Client: The target has a loop lysine that my nanobody surrounds with aspartates. The protein is UPF0235 protein KDD68_10000 from a Bdellovibrionales bacterium, possibly just one domain of it.

Target: MSLKKSYLNFVKGELRLSLYVQPNASKTSFAGEFDGALKLKVHAPPVEGKANEEIIRFLAKYLGIPKSRITIDKGSASRKKLVVIGGDGLEGIAGKLQLY

Starting nanobody: QVQLQESGGGLVQAGGSLTLSCAVSGLRASYVDMGWFRQAPGKEREFVAAIIAIDGSTYYTDSVKGRFTISRDNAKNTVFLQMNSLKPEDTAVYYCAARPPILDDSGSDLEDYKYWGQGTQVTVSS

How does the nanobody sit on it?

Consultant: Every structure and outcome here comes from computer prediction, with nothing measured at the bench. Numbering runs sequentially along each chain, without an antibody scheme. That lysine, target K27, forms salt bridges with D105, D109 and D112 of the binder's CDR3. The same loop lays P101 and L103 against target F30, F58 and Y62, while CDR1 reaches the target's C-terminal end.

Client: Take I102E+Y115S in CDR3. I102 rests against target K27 and S29, and Y115 against target Y100.

Consultant: Predicted binding is greatly reduced, and no reliable pose emerges. Losing either hydrophobic contact could be responsible.

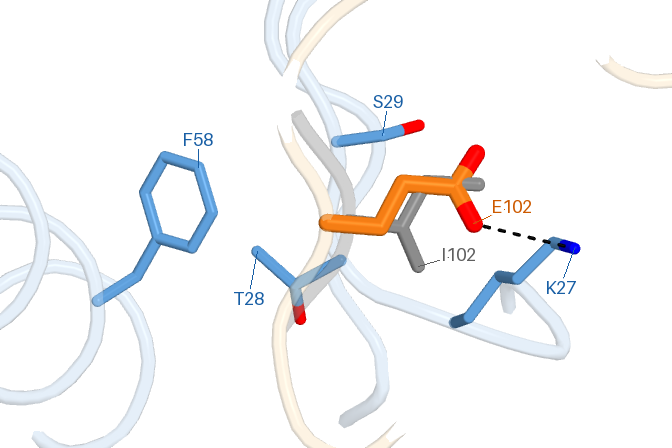
I102E beside target K27, T28, S29 and F58, with the old side chain gray, the new one orange and target residues blue. Dashes in these pictures mark polar contacts in a single prediction; the description keeps to bonds found in a majority of the models.

Client: What about G56S+K114L, in CDR2 and CDR3? Neither residue has a lasting target contact.

Consultant: Predicted binding is essentially unchanged. The replacements also stay off the target, and binder L103 loses its packing against target T28 at no evident cost.

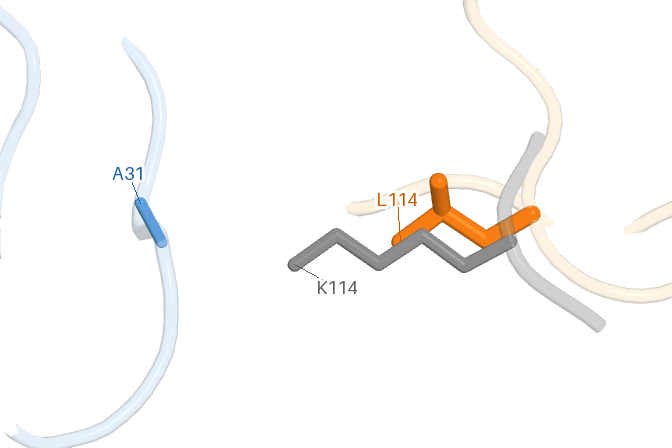
K114L near target A31.

Client: And V32I+L103V? V32 in CDR1 grazes target Y100. L103 lies against target T28, R57, F58 and K61, with a backbone hydrogen bond to T28.

Consultant: This mutant ranks about level with the start. I32 brushes target L99, which binder L27 now contacts too. V103 keeps only F58 and K61, so a smaller hydrophobic residue seems tolerable, at least in this pairing.

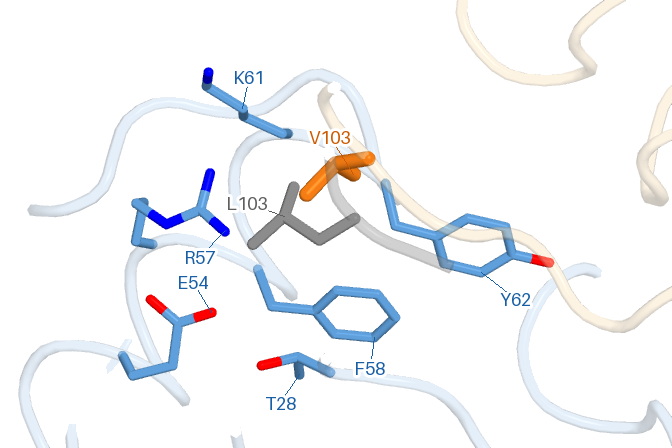
L103V among target T28, R57, F58 and K61.

Client: How does S106D fare? That CDR3 serine makes no consistent contact.

Consultant: Predicted binding is improved, making this the current lead. D106 has no steady partner either, but binder P101 gains a backbone hydrogen bond to target S29. The aspartate may settle the loop or complement the site's positive charge from a distance.

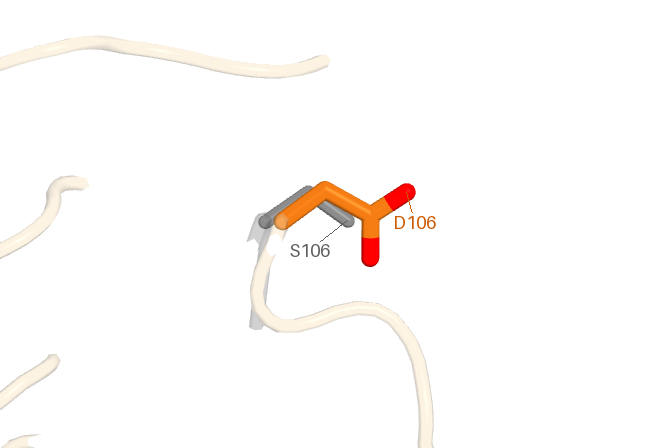
S106D, with no target residue close enough to draw.

Client: Next is Y31H+I102L. Y31 in CDR1 has a backbone hydrogen bond to target Y62 and packs against G95, K96 and L99. I102 meets target K27 and S29.

Consultant: Predicted affinity is far lower. H31 keeps Y62 and K96 but loses G95 and L99. L102 keeps its neighbours, yet binder P101 and L103 lose their hydrogen bonds, and binder I54 leaves target F58. A smaller ring or altered branching could each unsettle the fit.

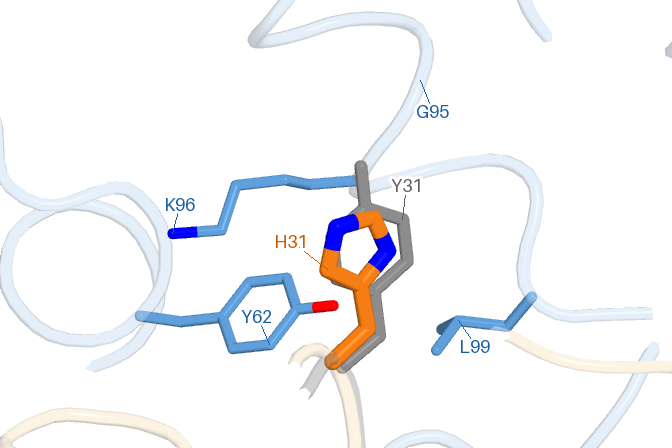
Y31H beside target Y62, G95, K96 and L99.

Client: Suppose Y31T+L103H, replacing the tyrosine on target G95, K96 and L99 and the leucine on target F58?

Consultant: It ranks far below the current lead and has no dependable pose. Both mutations trade a packing side chain for a more polar one, so either may be at fault.

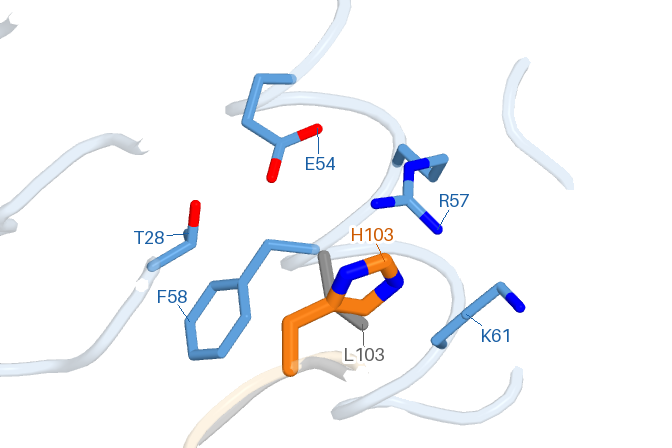
L103H overlaid on the earlier design's pose, near target T28, R57, F58 and K61.

Client: What of I102P+D109N? I102 touches target K27 and S29, and D109 pairs with K27.

Consultant: Predicted binding is sharply reduced, with no trustworthy placement. Proline could distort CDR3, while asparagine removes a charge; their effects can't be separated here.

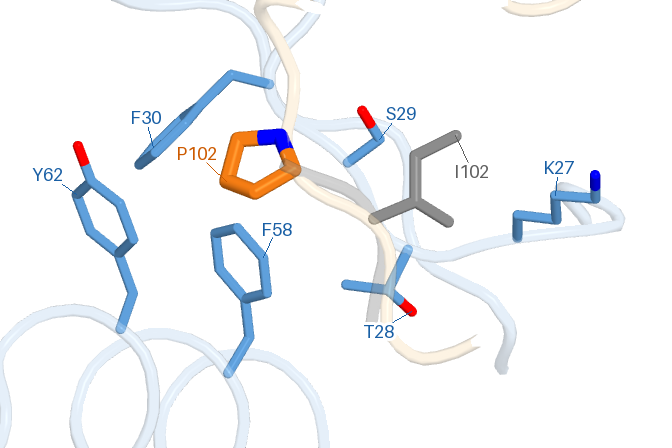
I102P overlaid on the earlier design's pose, near target K27, T28, S29 and F30.

Client: Then I52L+G56S, both in CDR2 and neither regularly touching the target?

Consultant: Predicted affinity is higher, and both mutations join S106D in the current lead. Neither new residue makes a steady contact, and binder I54 even loses target F58, so the contacts don't explain the gain. G56S was neutral alongside K114L, which hints at I52L without isolating it.

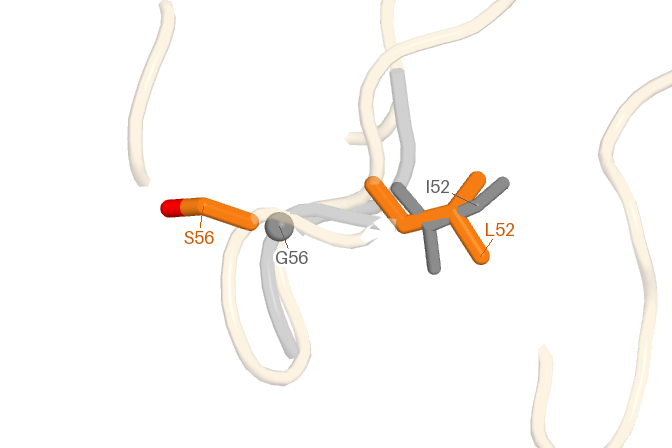
I52L+G56S, with no target residue near enough to show.

Client: Consider I54V+P100K. I54 in CDR2 leans on target K61 and Y62, while P100 in CDR3 only skims target F30 and Y100.

Consultant: The mutant ranks much lower. V54 retains both partners and K100 packs against F30 and Y100, so lost contacts aren't the explanation. Proline may have braced CDR3, or added positive charge may suit this basic site poorly, though the smaller valine could also contribute.

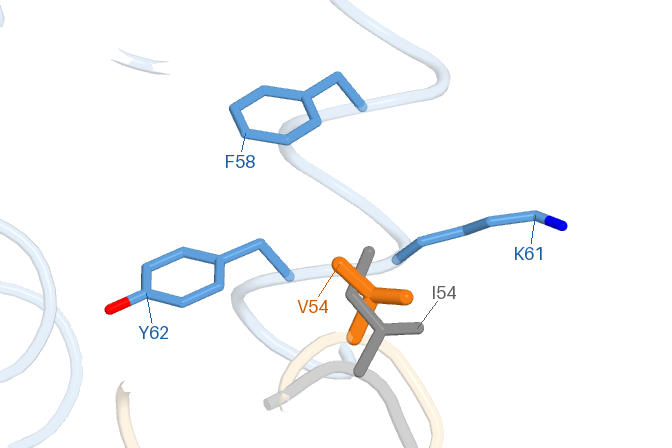
I54V beside target F58, K61 and Y62.

Client: How about I102L+L103E, changing the neighbours that cover target K27 and S29, and T28, R57, F58 and K61?

Consultant: Predicted affinity is much lower, and the pose is unresolved. Glutamate might look suited to R57 and K61, but it would probably put a charge against F58. I102L also appeared in an earlier poor mutant, so it remains suspect.

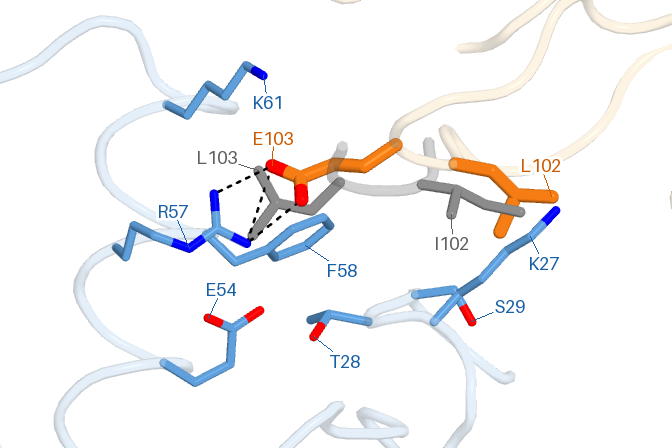
I102L+L103E near target K27, S29, R57, F58 and K61.

Client: And L103N+Y115L? L103 sits on target F58 and its neighbours, while Y115 has no stable contact in the current lead.

Consultant: Here predicted binding is heavily reduced, without a credible pose. Asparagine replacing a well-packed leucine is the likelier cause, although Y115 could help support the loop.

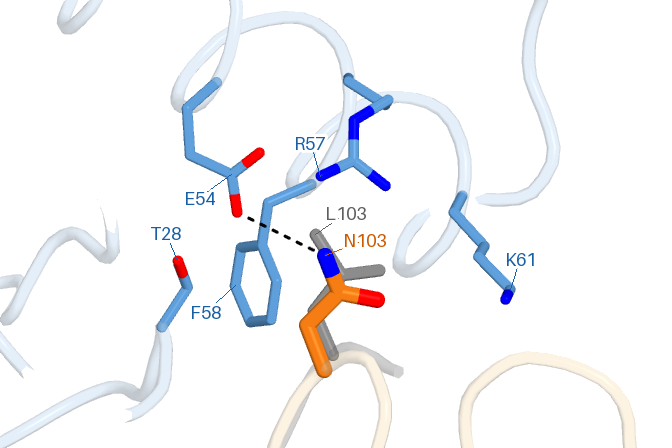
L103N near target T28, R57, F58 and K61.

Client: What happens with L103R+D112E? L103 contacts target T28, R57, F58 and K61, and D112 in CDR3 packs and pairs with target K27.

Consultant: This ranks far lower. R103 keeps T28 and F58 and gains a salt bridge to target E54, but sits near the positive R57. E112 lets go of K27, and binder D104 and D109 lose their salt bridges to R57 and K27. The new pairing apparently can't offset that disruption.

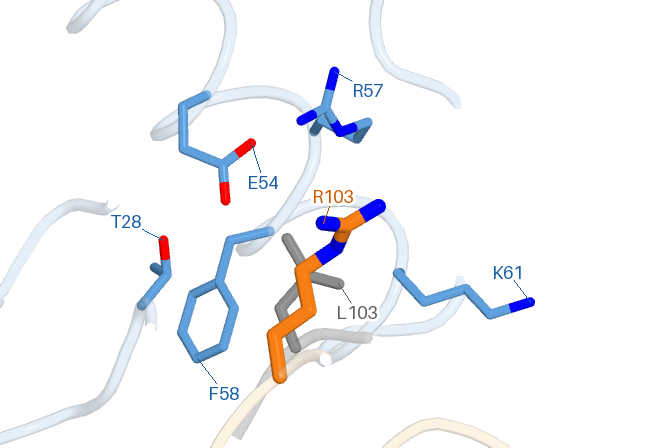
L103R among target T28, E54, R57, F58 and K61.

Client: Now P100L+L103V. P100 lightly touches target F30 and Y100, and L103 occupies its usual place on target F58.

Consultant: Predicted affinity is lower. L100 packs against target F30 and A31, V103 keeps all of leucine's partners, and binder D104 gains a salt bridge to target K61. Since valine was tolerated earlier, I suspect the loss of proline's rigidity.

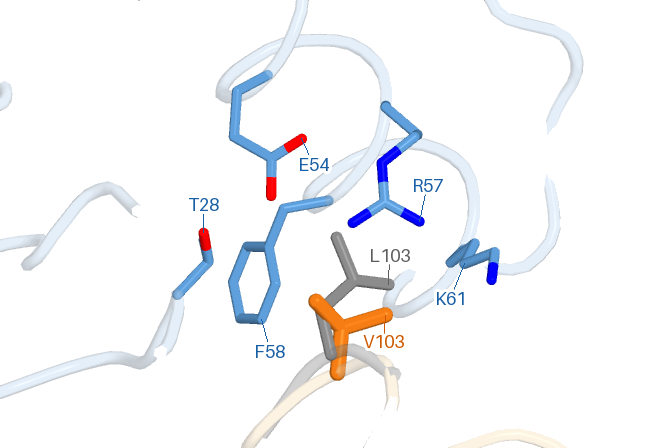
L103V beside target T28, R57, F58 and K61.

Client: What about A53F+L103Y? A53 in CDR2 nestles against target Y62, and L103 against target T28, R57, F58 and K61.

Consultant: Predicted binding is severely reduced, and no convincing pose is found. Either aromatic ring may be too bulky for its space.

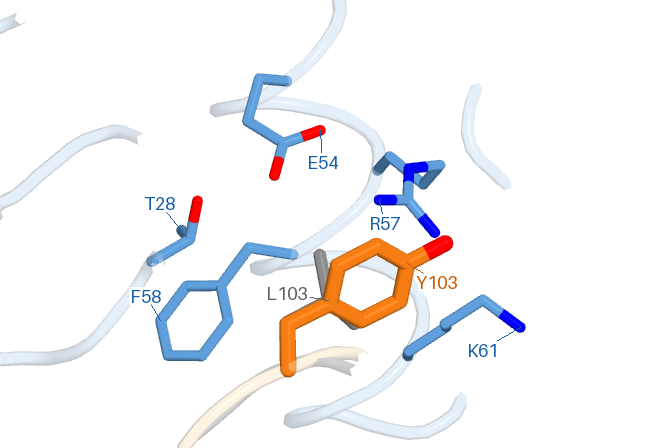
L103Y overlaid on the earlier design's pose, near target T28, R57, F58 and K61.

Client: And L27I? This CDR1 leucine has no persistent contact in the current lead.

Consultant: Predicted binding is about the same, so the current lead stays. I27 packs against target L99, but that contact alone seems to add little.

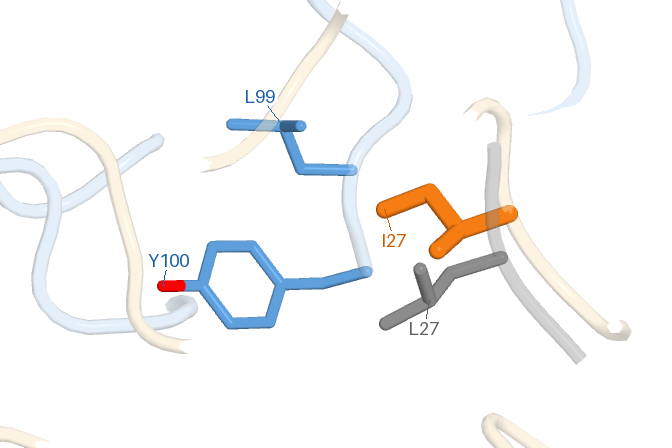
L27I near target L99 and Y100.

Client: Take L27Q+V32I, both in CDR1 and neither holding the target steadily.

Consultant: This mutant ranks higher and becomes the current lead. Q27 packs against target L99 and hydrogen-bonds to the backbone of target Y100, while I32 just grazes L99. Binder V2 and Y115 also engage Y100, and binder P100 settles onto target F30. Glutamine's amide plausibly anchors the target's tail as isoleucine could not, though V32I may share the credit.

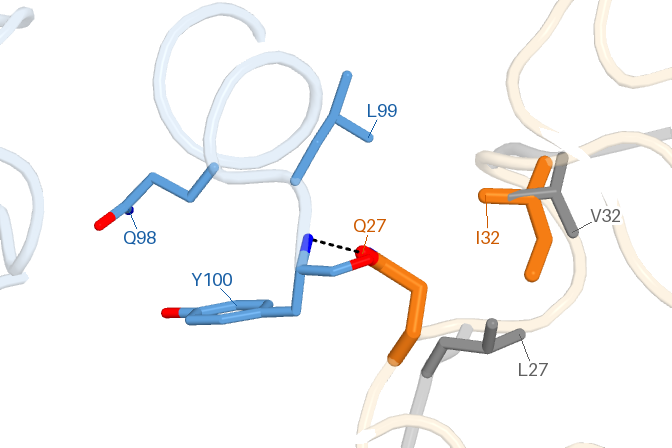
L27Q+V32I beside target Q98, L99 and Y100.

Client: What does D109M do? D109 forms a salt bridge with target K27.

Consultant: Predicted affinity is practically unchanged, so it isn't carried forward. M109 only brushes K27. That salt bridge appears dispensable, perhaps because binder D105 and D112 remain, which also points to proline as the problem in I102P+D109N.

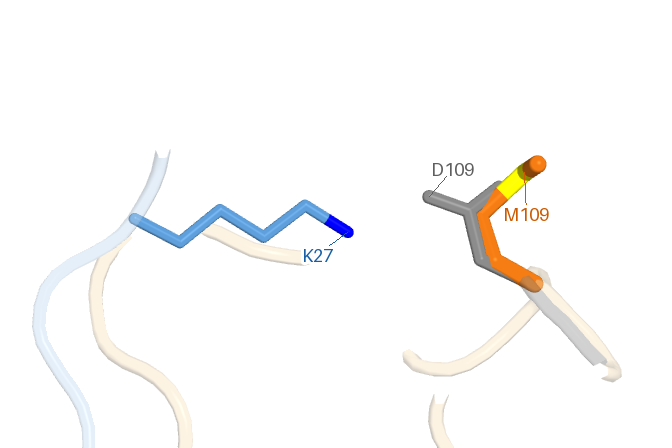
D109M beside target K27.

Client: And D105G? D105 both packs against target K27 and pairs with its charge.

Consultant: Predicted binding is greatly reduced. G105 has no lasting contact, binder D104 ends up near the like-charged target E54, and binder V2 leaves target Y100. This aspartate evidently matters more than D109, probably through its close fit to the lysine, though glycine may also loosen the loop.

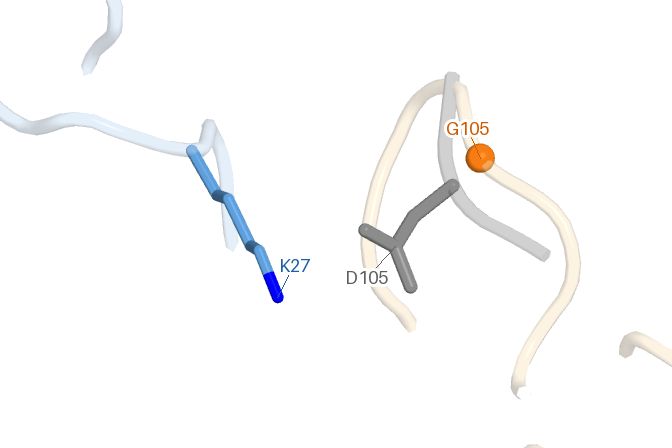
D105G beside target K27.

Client: What about Y31M? Y31 has its backbone hydrogen bond to target Y62 and lies against target G95 and K96.

Consultant: Predicted affinity is far lower. M31 retains only K96, while binder A53 loses target Y62 and binder V2 loses target Y100. A flexible hydrophobic chain seems a poor substitute for tyrosine's broad ring, consistent with the poor histidine and threonine mutants.

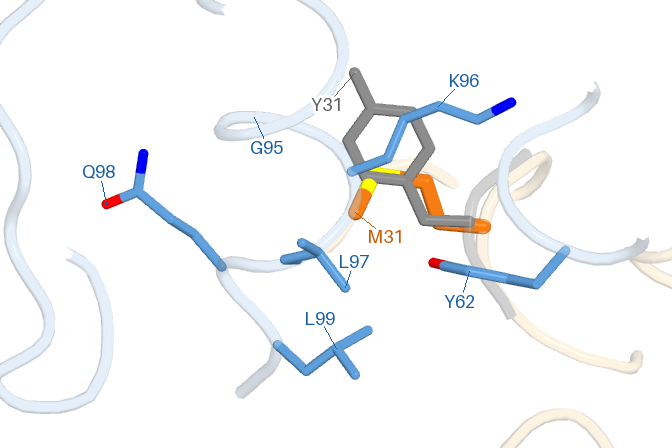
Y31M beside target Y62, G95, K96 and L99.

Client: Which design comes out best overall?

Consultant: The one carrying L27Q+V32I+I52L+G56S+S106D. It ranks far above the start, and its interface is predicted with confidence.

Final nanobody: QVQLQESGGGLVQAGGSLTLSCAVSGQRASYIDMGWFRQAPGKEREFVAAILAIDSSTYYTDSVKGRFTISRDNAKNTVFLQMNSLKPEDTAVYYCAARPPILDDDGSDLEDYKYWGQGTQVTVSS

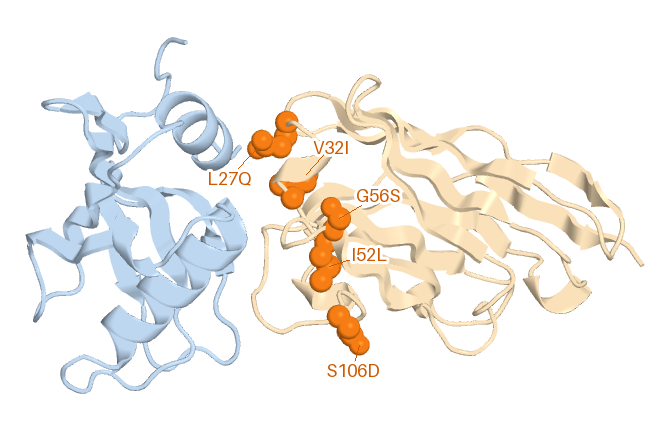
The whole final complex, with the target pale blue, the binder pale orange and side chains that differ from the start as orange spheres.

Client: So what does this target want from a binder?

Consultant: The predictions favor acidic side chains around target K27, especially binder D105 and probably D112, while D109 is replaceable. Binder D104 complements target R57. Against target F30, F58 and Y62, they favor compact hydrophobic residues: the P100 and P101 prolines, leucine or perhaps valine at 103, and A53 and I54, with I102 alongside on K27 and S29. They also favor tyrosine at binder 31, against target G95 and K96, and glutamine at binder 27, paired with I32, to reach the target's terminal backbone. D106 and the L52 and S56 pair appear to help indirectly.

They disfavor replacing binder Y31 or D105. Polar, charged or aromatic residues at 103, and changes to P100 or I102, also look best avoided, although that evidence comes entirely from paired mutations.